Tuning a minibinder against a DUF5648 domain-containing protein

The target, a DUF5648 domain-containing protein: MRFFTVLATLCAAVSAVPTEAEVQAKLVTELWRAYSGRAQDHFYTTNYHEYNNAVTNLGYAAEGVAARIYSRQVAGTVPLYRTWSPGATDHFYTTSAAERDNAVRNLGYQDEGITGYVFPSDSKPKTVPFHRAYSPTQRDHFYTISATEMENAVRKLGYTYEGVAAYVFEP

The starting binder, 63 residues long: QYDPDFDAEDEKEYDRIYQEYKDEMKKAKGKGGSRRELDKLFIAYLKRLTALKKRAAKKKAKQ

The predicted pose of the binder on its target:
């Protein structure tokens, strides 16, 4: 009698528990992109209400989903910090706390917290490079997973390639 | 002219970097190269282009 009760309880409890992969899949969310021609600024957020406000009220044009990233930290991920410069009208994103601190202390940026969680290296299957470039003329940081967009930015739009900012999921 | 800082040698080197990238990408795709292999080729290409742009800017700044 005790053996059936223990086995039934254990089997039911085990079968009801989601896998780590199932939990992690629920934490993946869209990273939305918008661009303001007036500010010459690319803006990225996982918060759809923030995105909709930028597009509706702040003069940004919607540019769709740039990537998918984690909304909370999972194993192997690091924060993607967001900063904003009112003087440059530029959003700057980095996984480097040192870059974030330098931007805030020395370059006129304000800390805007964590956009989401990303892989700092090419360690996770099915992730792709999230490329970063900067235009000194526009004072704009631009991020994309698209090789075509990044090549065009570097070759034709006056951007300088700054490497892979993070590894992220495709939309 | 691809960049206002480029002299004639820089323009020639730019064309070579671009053509080598196109050839390497075509070869890798023809062999069924993985996405990660193709990403590495693209990143290497952009790094070469950036290095050229930096050298050209430094050379121009000494004029």
């Amino acid at each position: 009698m005790r053996f059936f009760t223990v086995l039934a309880t254990l089997c039911a409890a085990v079968s009801a528990v989601p896998t780590e992969a199932e939990v992690q899949a629920k934490l993946v969310t869209e990273l939305w992109r918008a661009y303001s021609g007036r500010a010459q600024d690319h803006f990225y957020t996982t918060n759809y209400h923030e995105y909709n406000n930028a597009v509706t009220n702040l003069g940004y044009a919607a540019e769709g989903v740039a990537a998918r990233i984690y909304s909370r930290q999972v194993a192997g991920t690091v924060p993607l910090y967001r900063t904003w410069s009112p003087g440059a009208t530029d959003h700057f994103y980095t996984t480097s706390a040192a870059e974030r601190d330098n931007a805030v202390r020395n370059l006129g940026y304000q800390d805007e917290g964590i956009t989401g969680y990303v892989f700092p290296s090419d360690s996770k299957p099915k992730t792709v490079p999230f490329h970063r470039a900067y235009s000194p003329t526009q004072r704009d940081h631009f991020y994309t997973i698209s090789a075509t967009e990044m090549e065009n930015a570097v070759r034709k739009l006056g951007y300088t390639y700054e490497g892979v900012a993070a590894y992220v999921f495709e939309p | 002219q691809y960049d206002p800082d480029f002299d004639a040698e820089d323009e020639k080197e730019y064309d070579r970097i671009y053509q080598e990238y196109k050839d390497e990408m075509k070869k890798a795709k023809g062999k069924g190269g993985s996405r990660r292999e193709l990403d590495k080729l693209f990143i290497a290409y952009l790094k070469r282009l950036t290095a050229l742009k930096k050298r050209a800017a430094k050379k121009k700044a000494k004029q």

The target's site combines a helical stretch (A147, M150, E151, V154, R155), strand residues including P129, H131 and Y161, and loop residues including D122 and E170. The binder lays its second helix across this surface, with its first helix alongside. All structures and binding effects here are computed rather than measured, so they may be mistaken. Each candidate is made from the best design so far and compared with it.

Q: True or false: Y18H, F42L and Y45T together strengthen binding.

A: False; predicted binding gets much weaker. Binder F42 rests against the target's H131, A147, M150 and E151, while leucine reaches only H131 and A147. Threonine loses Y45's hydrogen bond and contact with target E151. Binder H18 bonds to E151 instead, apparently without making up the difference.

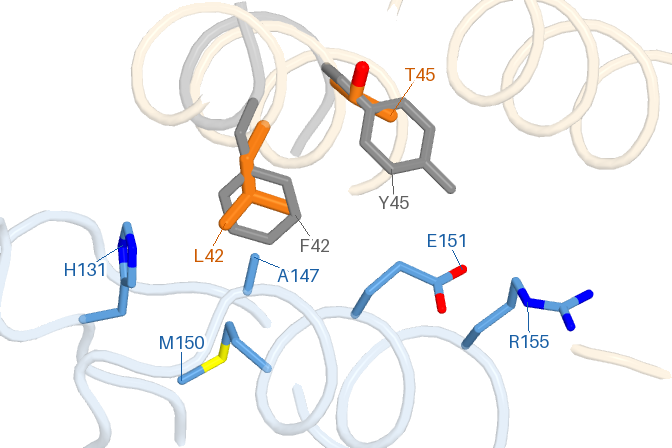
F42L and Y45T near target H131, A147, M150 and E151, with old side chains gray, new ones orange and target residues blue. Only one of the repeated predictions is pictured each time, with dashes for its possible hydrogen bonds; some don't hold up in repeat predictions, and the text doesn't count them.

Q: Could R35Y with L46Y weaken the interaction?

A: Yes, it likely weakens it greatly. Binder R35 forms a salt bridge with target E170, and L46 leans on target Y161. Tyrosine removes the charge at one position and adds bulk at the other, but the candidate has no reliable pose to show which matters.

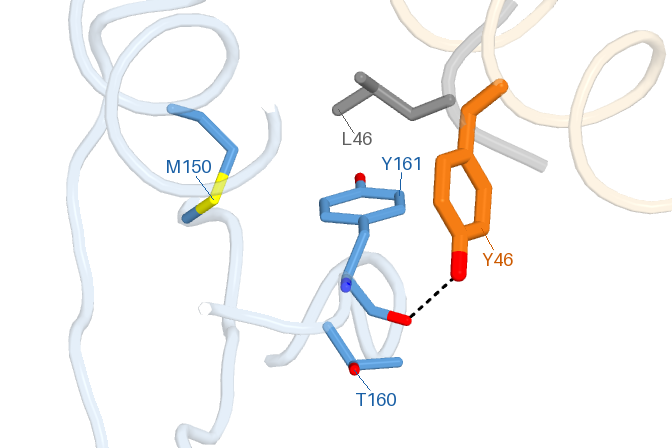
L46Y beside target M150, T160 and Y161.

Q: Do A8E and Y18K raise, lower or preserve binding?

A: They are predicted to preserve it. Binder position 8 makes no lasting target contact either way. K18 replaces a ring lying against target R155 with a nearby like charge, at surprisingly little cost. The starting design stays.

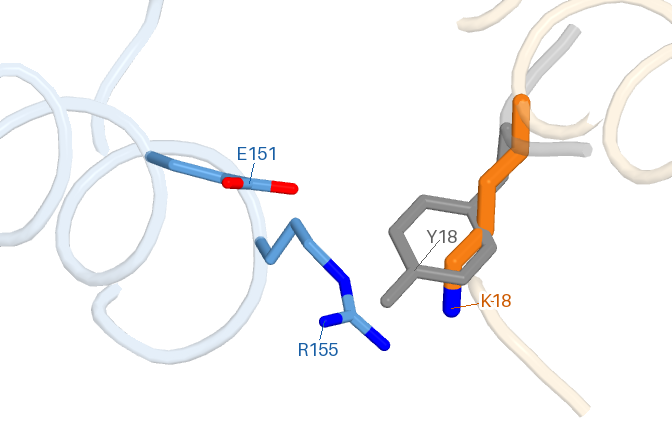
Y18K near target E151 and R155.

Q: What is the binding consequence of Y45N?

A: Sharply reduced binding is predicted. Binder Y45 both touches and hydrogen-bonds to target E151, and with asparagine the complex has no dependable pose. Asparagine can also hydrogen-bond, so the missing quality may be tyrosine's reach or broad ring.

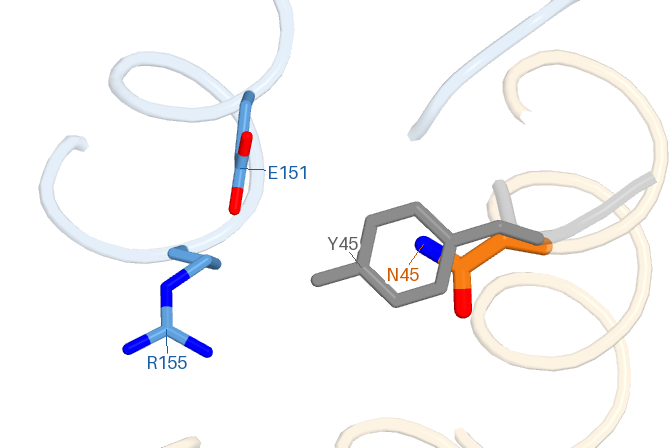
Y45N near target E151 and R155.

Q: Pick the word for binding with R36M and F42W: stronger or weaker?

A: Much weaker, as modelled. Methionine cannot reproduce binder R36's salt bridge to target D122 or its bonds to the nearby backbone. Tryptophan may crowd F42's place beside target H131. The pose is too uncertain to separate these explanations.

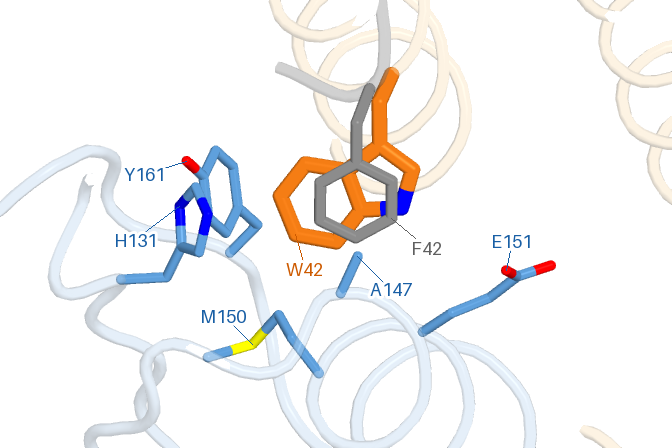
F42W among target H131, A147, M150, E151 and Y161.

Q: How do Y18H, F42V and Y45Q affect the bound state?

A: It is predicted to be strongly destabilised. Binder V42 retains only target A147, and Q45 just grazes target E151. Shrinking both aromatic side chains probably leaves the target helix poorly covered, despite a new hydrogen bond from binder H18 to target R155.

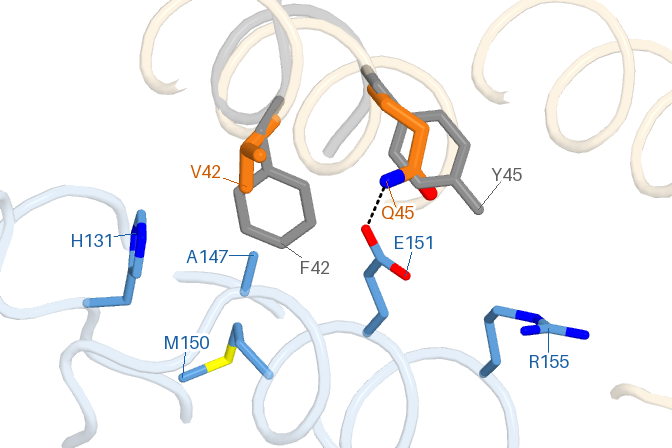
F42V and Y45Q facing target H131, A147, M150, E151 and R155.

Q: True or false: R35L, R36Q and K53H strengthen binding.

A: False; computed binding is far weaker, with no trustworthy pose. The binder gives up the arginines that pair with target E170 and D122, plus the lysine that bonds to target V154's backbone. That may loosen both ends of the binding helix.

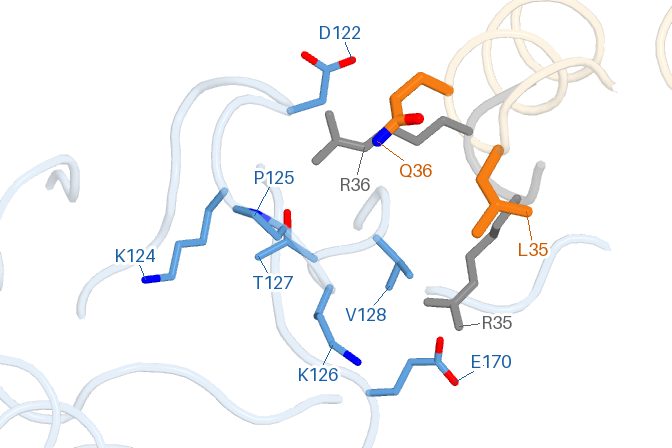
R36Q and R35L near target D122, K124, V128 and E170.

Q: Could Y18K alone weaken the interaction?

A: Unlikely; it should stay similar. Binder K18 again sits near the positive target R155. The tyrosine's contact there seems dispensable, though the swap offers no gain and is not kept.

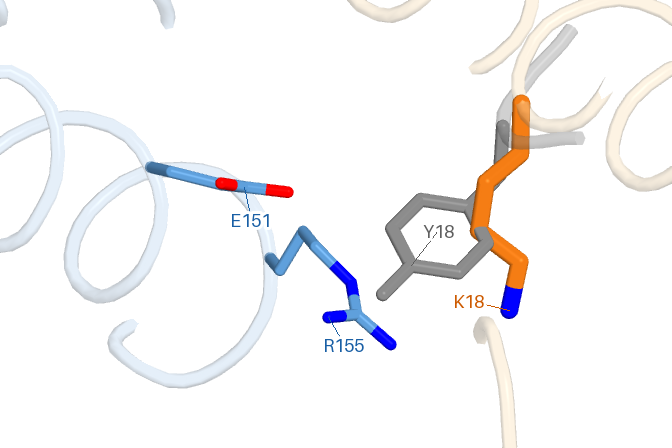
Y18K beside target E151 and R155.

Q: Do R35L and R36H raise, lower or preserve binding?

A: They are expected to lower it. Binder L35 loses arginine's contacts with target V128 and E170. H36 still touches and hydrogen-bonds to target D122, but without a salt bridge. This acidic edge seems to prefer long, positive partners.

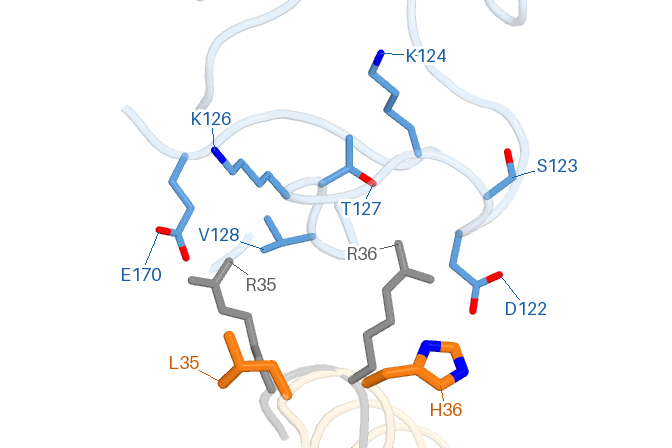
R36H and R35L near target D122, V128 and E170.

Q: What is the binding consequence of K47H?

A: Enhanced binding is predicted. Binder K47 only brushes target Y161, whereas histidine settles against it, and binder T50 gains contact with target T160. A flat ring plausibly suits the tyrosine better than a flexible lysine does. This becomes the best design so far.

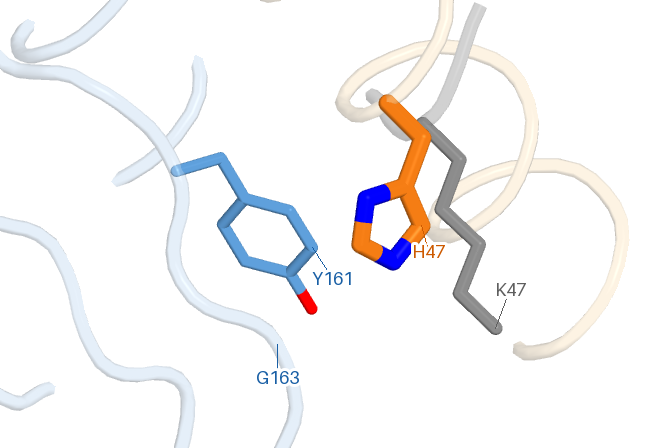
K47H beside target Y161 and G163.

Q: With Y18H, F42L and K54A, is binding stronger or weaker?

A: Stronger, by prediction, and all three are carried forward. Binder H18 turns a glancing contact with target R155 into a close, hydrogen-bonded one. L42 keeps target H131 and A147 but loses M150 and E151, and position 54 stays clear of the target. Binder R35 and K53 gain bonds to the target backbone.

No single substitution can take the credit. Y18H and F42L also appeared in the first candidate, which points to Y45T as the liability there, although H47 and A54 differ too. Binder Y45 loses its bond to target E151 here, so that bond alone probably does not explain its value.

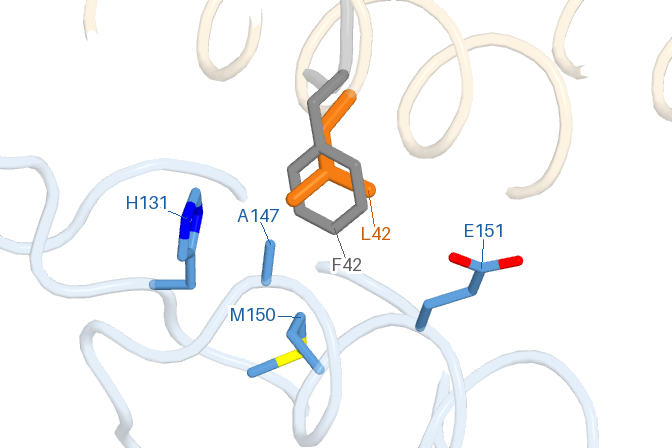
F42L against target H131, A147, M150 and E151.

Q: How do K22Q, L49I and T50N affect the bound state?

A: The modelled bound state is destabilised. Binder position 22 remains away from the target, and I49 only skims target V154, which leucine touched firmly. N50 keeps threonine's bond to target Y161's backbone but loses contact with T160. The looser fit may outweigh binder Y21's new bond to target E151.

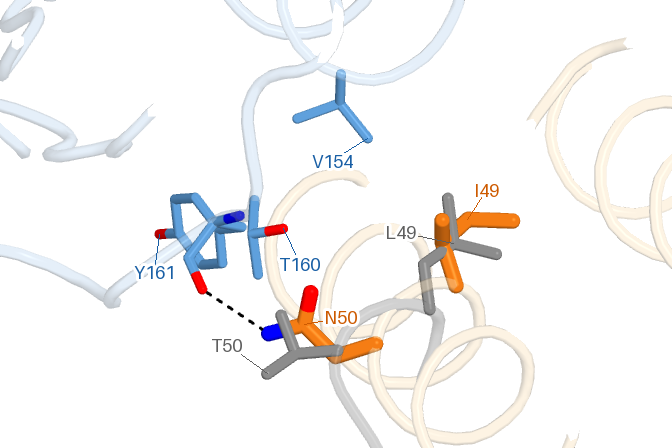
T50N and L49I near target V154, T160 and Y161.

Q: True or false: R35A, L42V and I43V strengthen binding.

A: False; predicted binding falls steeply. Alanine loses binder R35's hold on target V128, I145 and E170. V42 no longer reaches target H131, and V43 hardly meets the surface that isoleucine covered at target P129, H131 and V164. All three side chains shrink, probably leaving gaps.

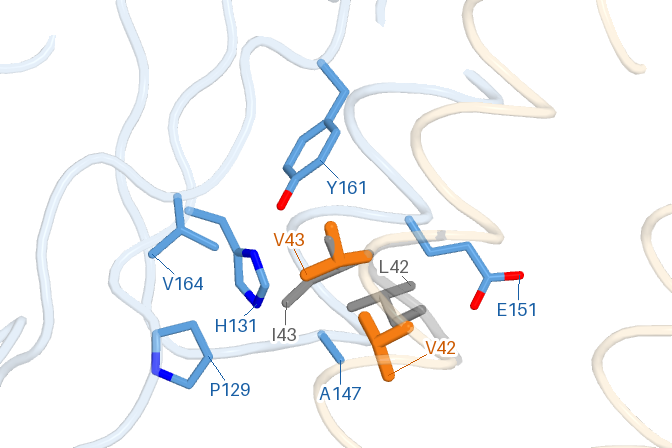
I43V and L42V near target P129, H131, A147 and V164.

Q: Could Y45L with L46V weaken the interaction?

A: Yes, it likely weakens it severely, and no convincing pose emerges. Binder Y45 now lies against target R155, while L46 nestles among target M150, V154 and Y161. Leucine lacks the ring at 45, and valine may be too short for that hydrophobic patch.

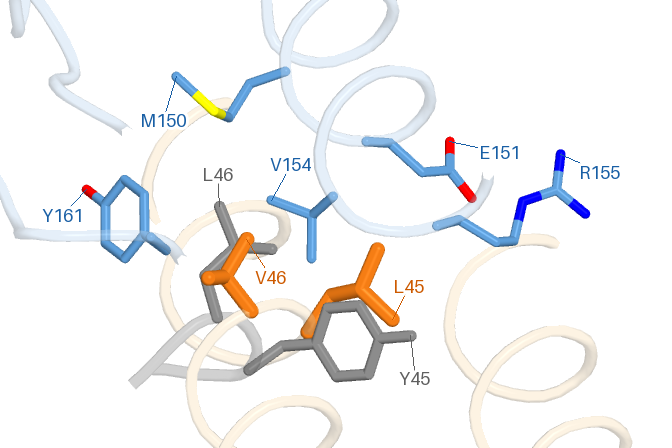
L46V and Y45L near target M150, V154, R155 and Y161.

Q: Do Y14L and L49I raise, lower or preserve binding?

A: They are predicted to raise it, and both are kept. Binder L14 gives up tyrosine's hydrogen bond to target R155, while I49 maintains leucine's contact with target V154. These contacts do not explain the gain, but L49I evidently can be accommodated.

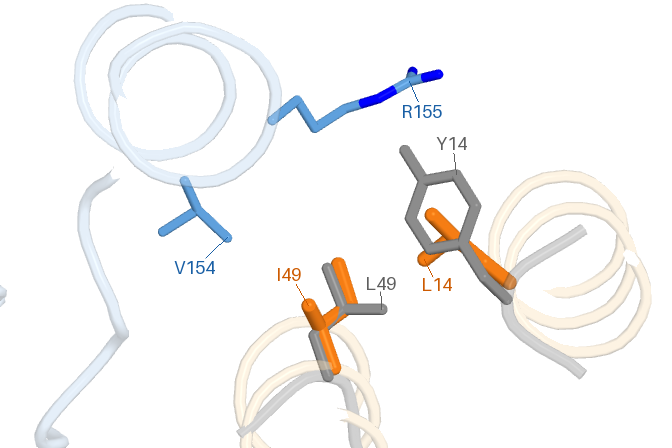
L49I and Y14L near target V154 and R155.

Q: What is the binding consequence of L46Y alone?

A: Greatly reduced binding is predicted. Tyrosine keeps target M150 and Y161, adds H131 and E151, and bonds to A147's backbone, but leaves V154. Elsewhere, binder R35 loses its bond to target I145, and binder I43 loses target P129. The larger ring probably disturbs the helix's seating despite its new contacts.

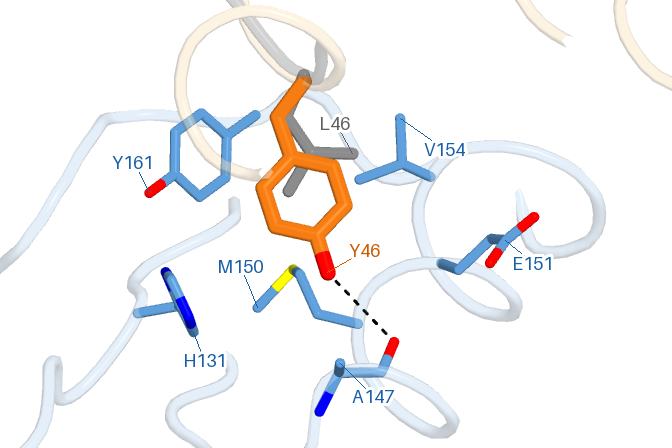
L46Y among target H131, A147, M150, E151, V154 and Y161.

Q: With Y2L and L42T, is binding stronger or weaker?

A: Far weaker, as computed. Binder Y2, in a loop, bonds to target V154's backbone and rests against R155; leucine does neither. T42 touches only target A147, losing H131 and E151. As with valine, a short side chain at 42 seems to underfill the space, though Y2L may share the blame.

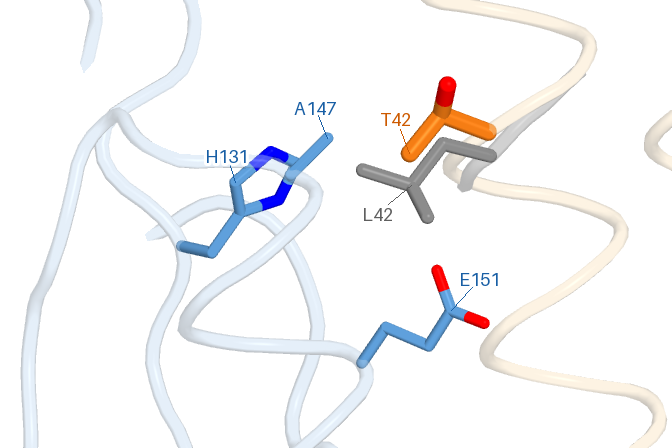
L42T near target H131, A147 and E151.

Q: How do D39G and I43V affect the bound state?

A: It is expected to be heavily destabilised. Glycine removes binder D39's contact with target P129 and may make the helix less stable. V43 also loses P129 and scarcely reaches target H131 and V164, leaving the strands thinly covered.

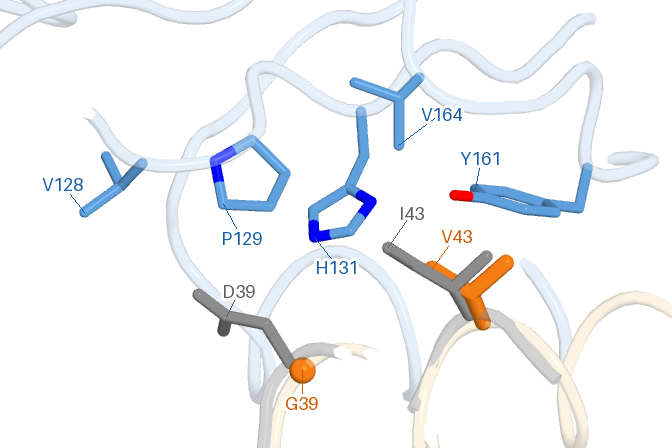
I43V and D39G near target V128, P129, H131 and V164.

The best design overall carries Y14L, Y18H, F42L, K47H, L49I and K54A. It is predicted to bind far better than the start, with a confidently modelled interface.

Its sequence: QYDPDFDAEDEKELDRIHQEYKDEMKKAKGKGGSRRELDKLLIAYLHRITALKARAAKKKAKQ

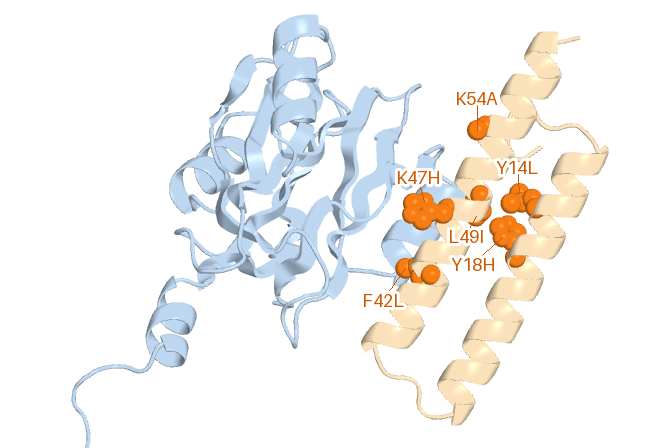
The final complex, with the target pale blue, the binder pale orange and side chains that differ from the start as orange spheres.

For this target, the predictions favor a helix with well-sized hydrophobic side chains at its centre: leucine or phenylalanine at binder 42 against target H131 and A147, isoleucine at 43 over target P129 and V164, leucine at 46 among target M150, V154 and Y161, and isoleucine or leucine at 49 beside target V154. They favor histidine at 47 against target Y161, and tyrosine at 45, even though it makes no steady target contact in the final model.

Around that centre, the favored design keeps arginines at binder 35 and 36 for target E170 and D122, D39 against target P129, and T50 and K53 bonding to the target's Y159 to Y161 stretch. Binder Y2, H18 and Y21 cover the target helix, with position 18 fairly tolerant.

The clearest predicted liabilities are replacing Y45 and enlarging L46 to tyrosine. On the evidence of combined substitutions only, the predictions also argue against removing the arginines, putting tryptophan at 42 or glycine at 39, and shortening 42, 43 or 46 to valine-sized side chains.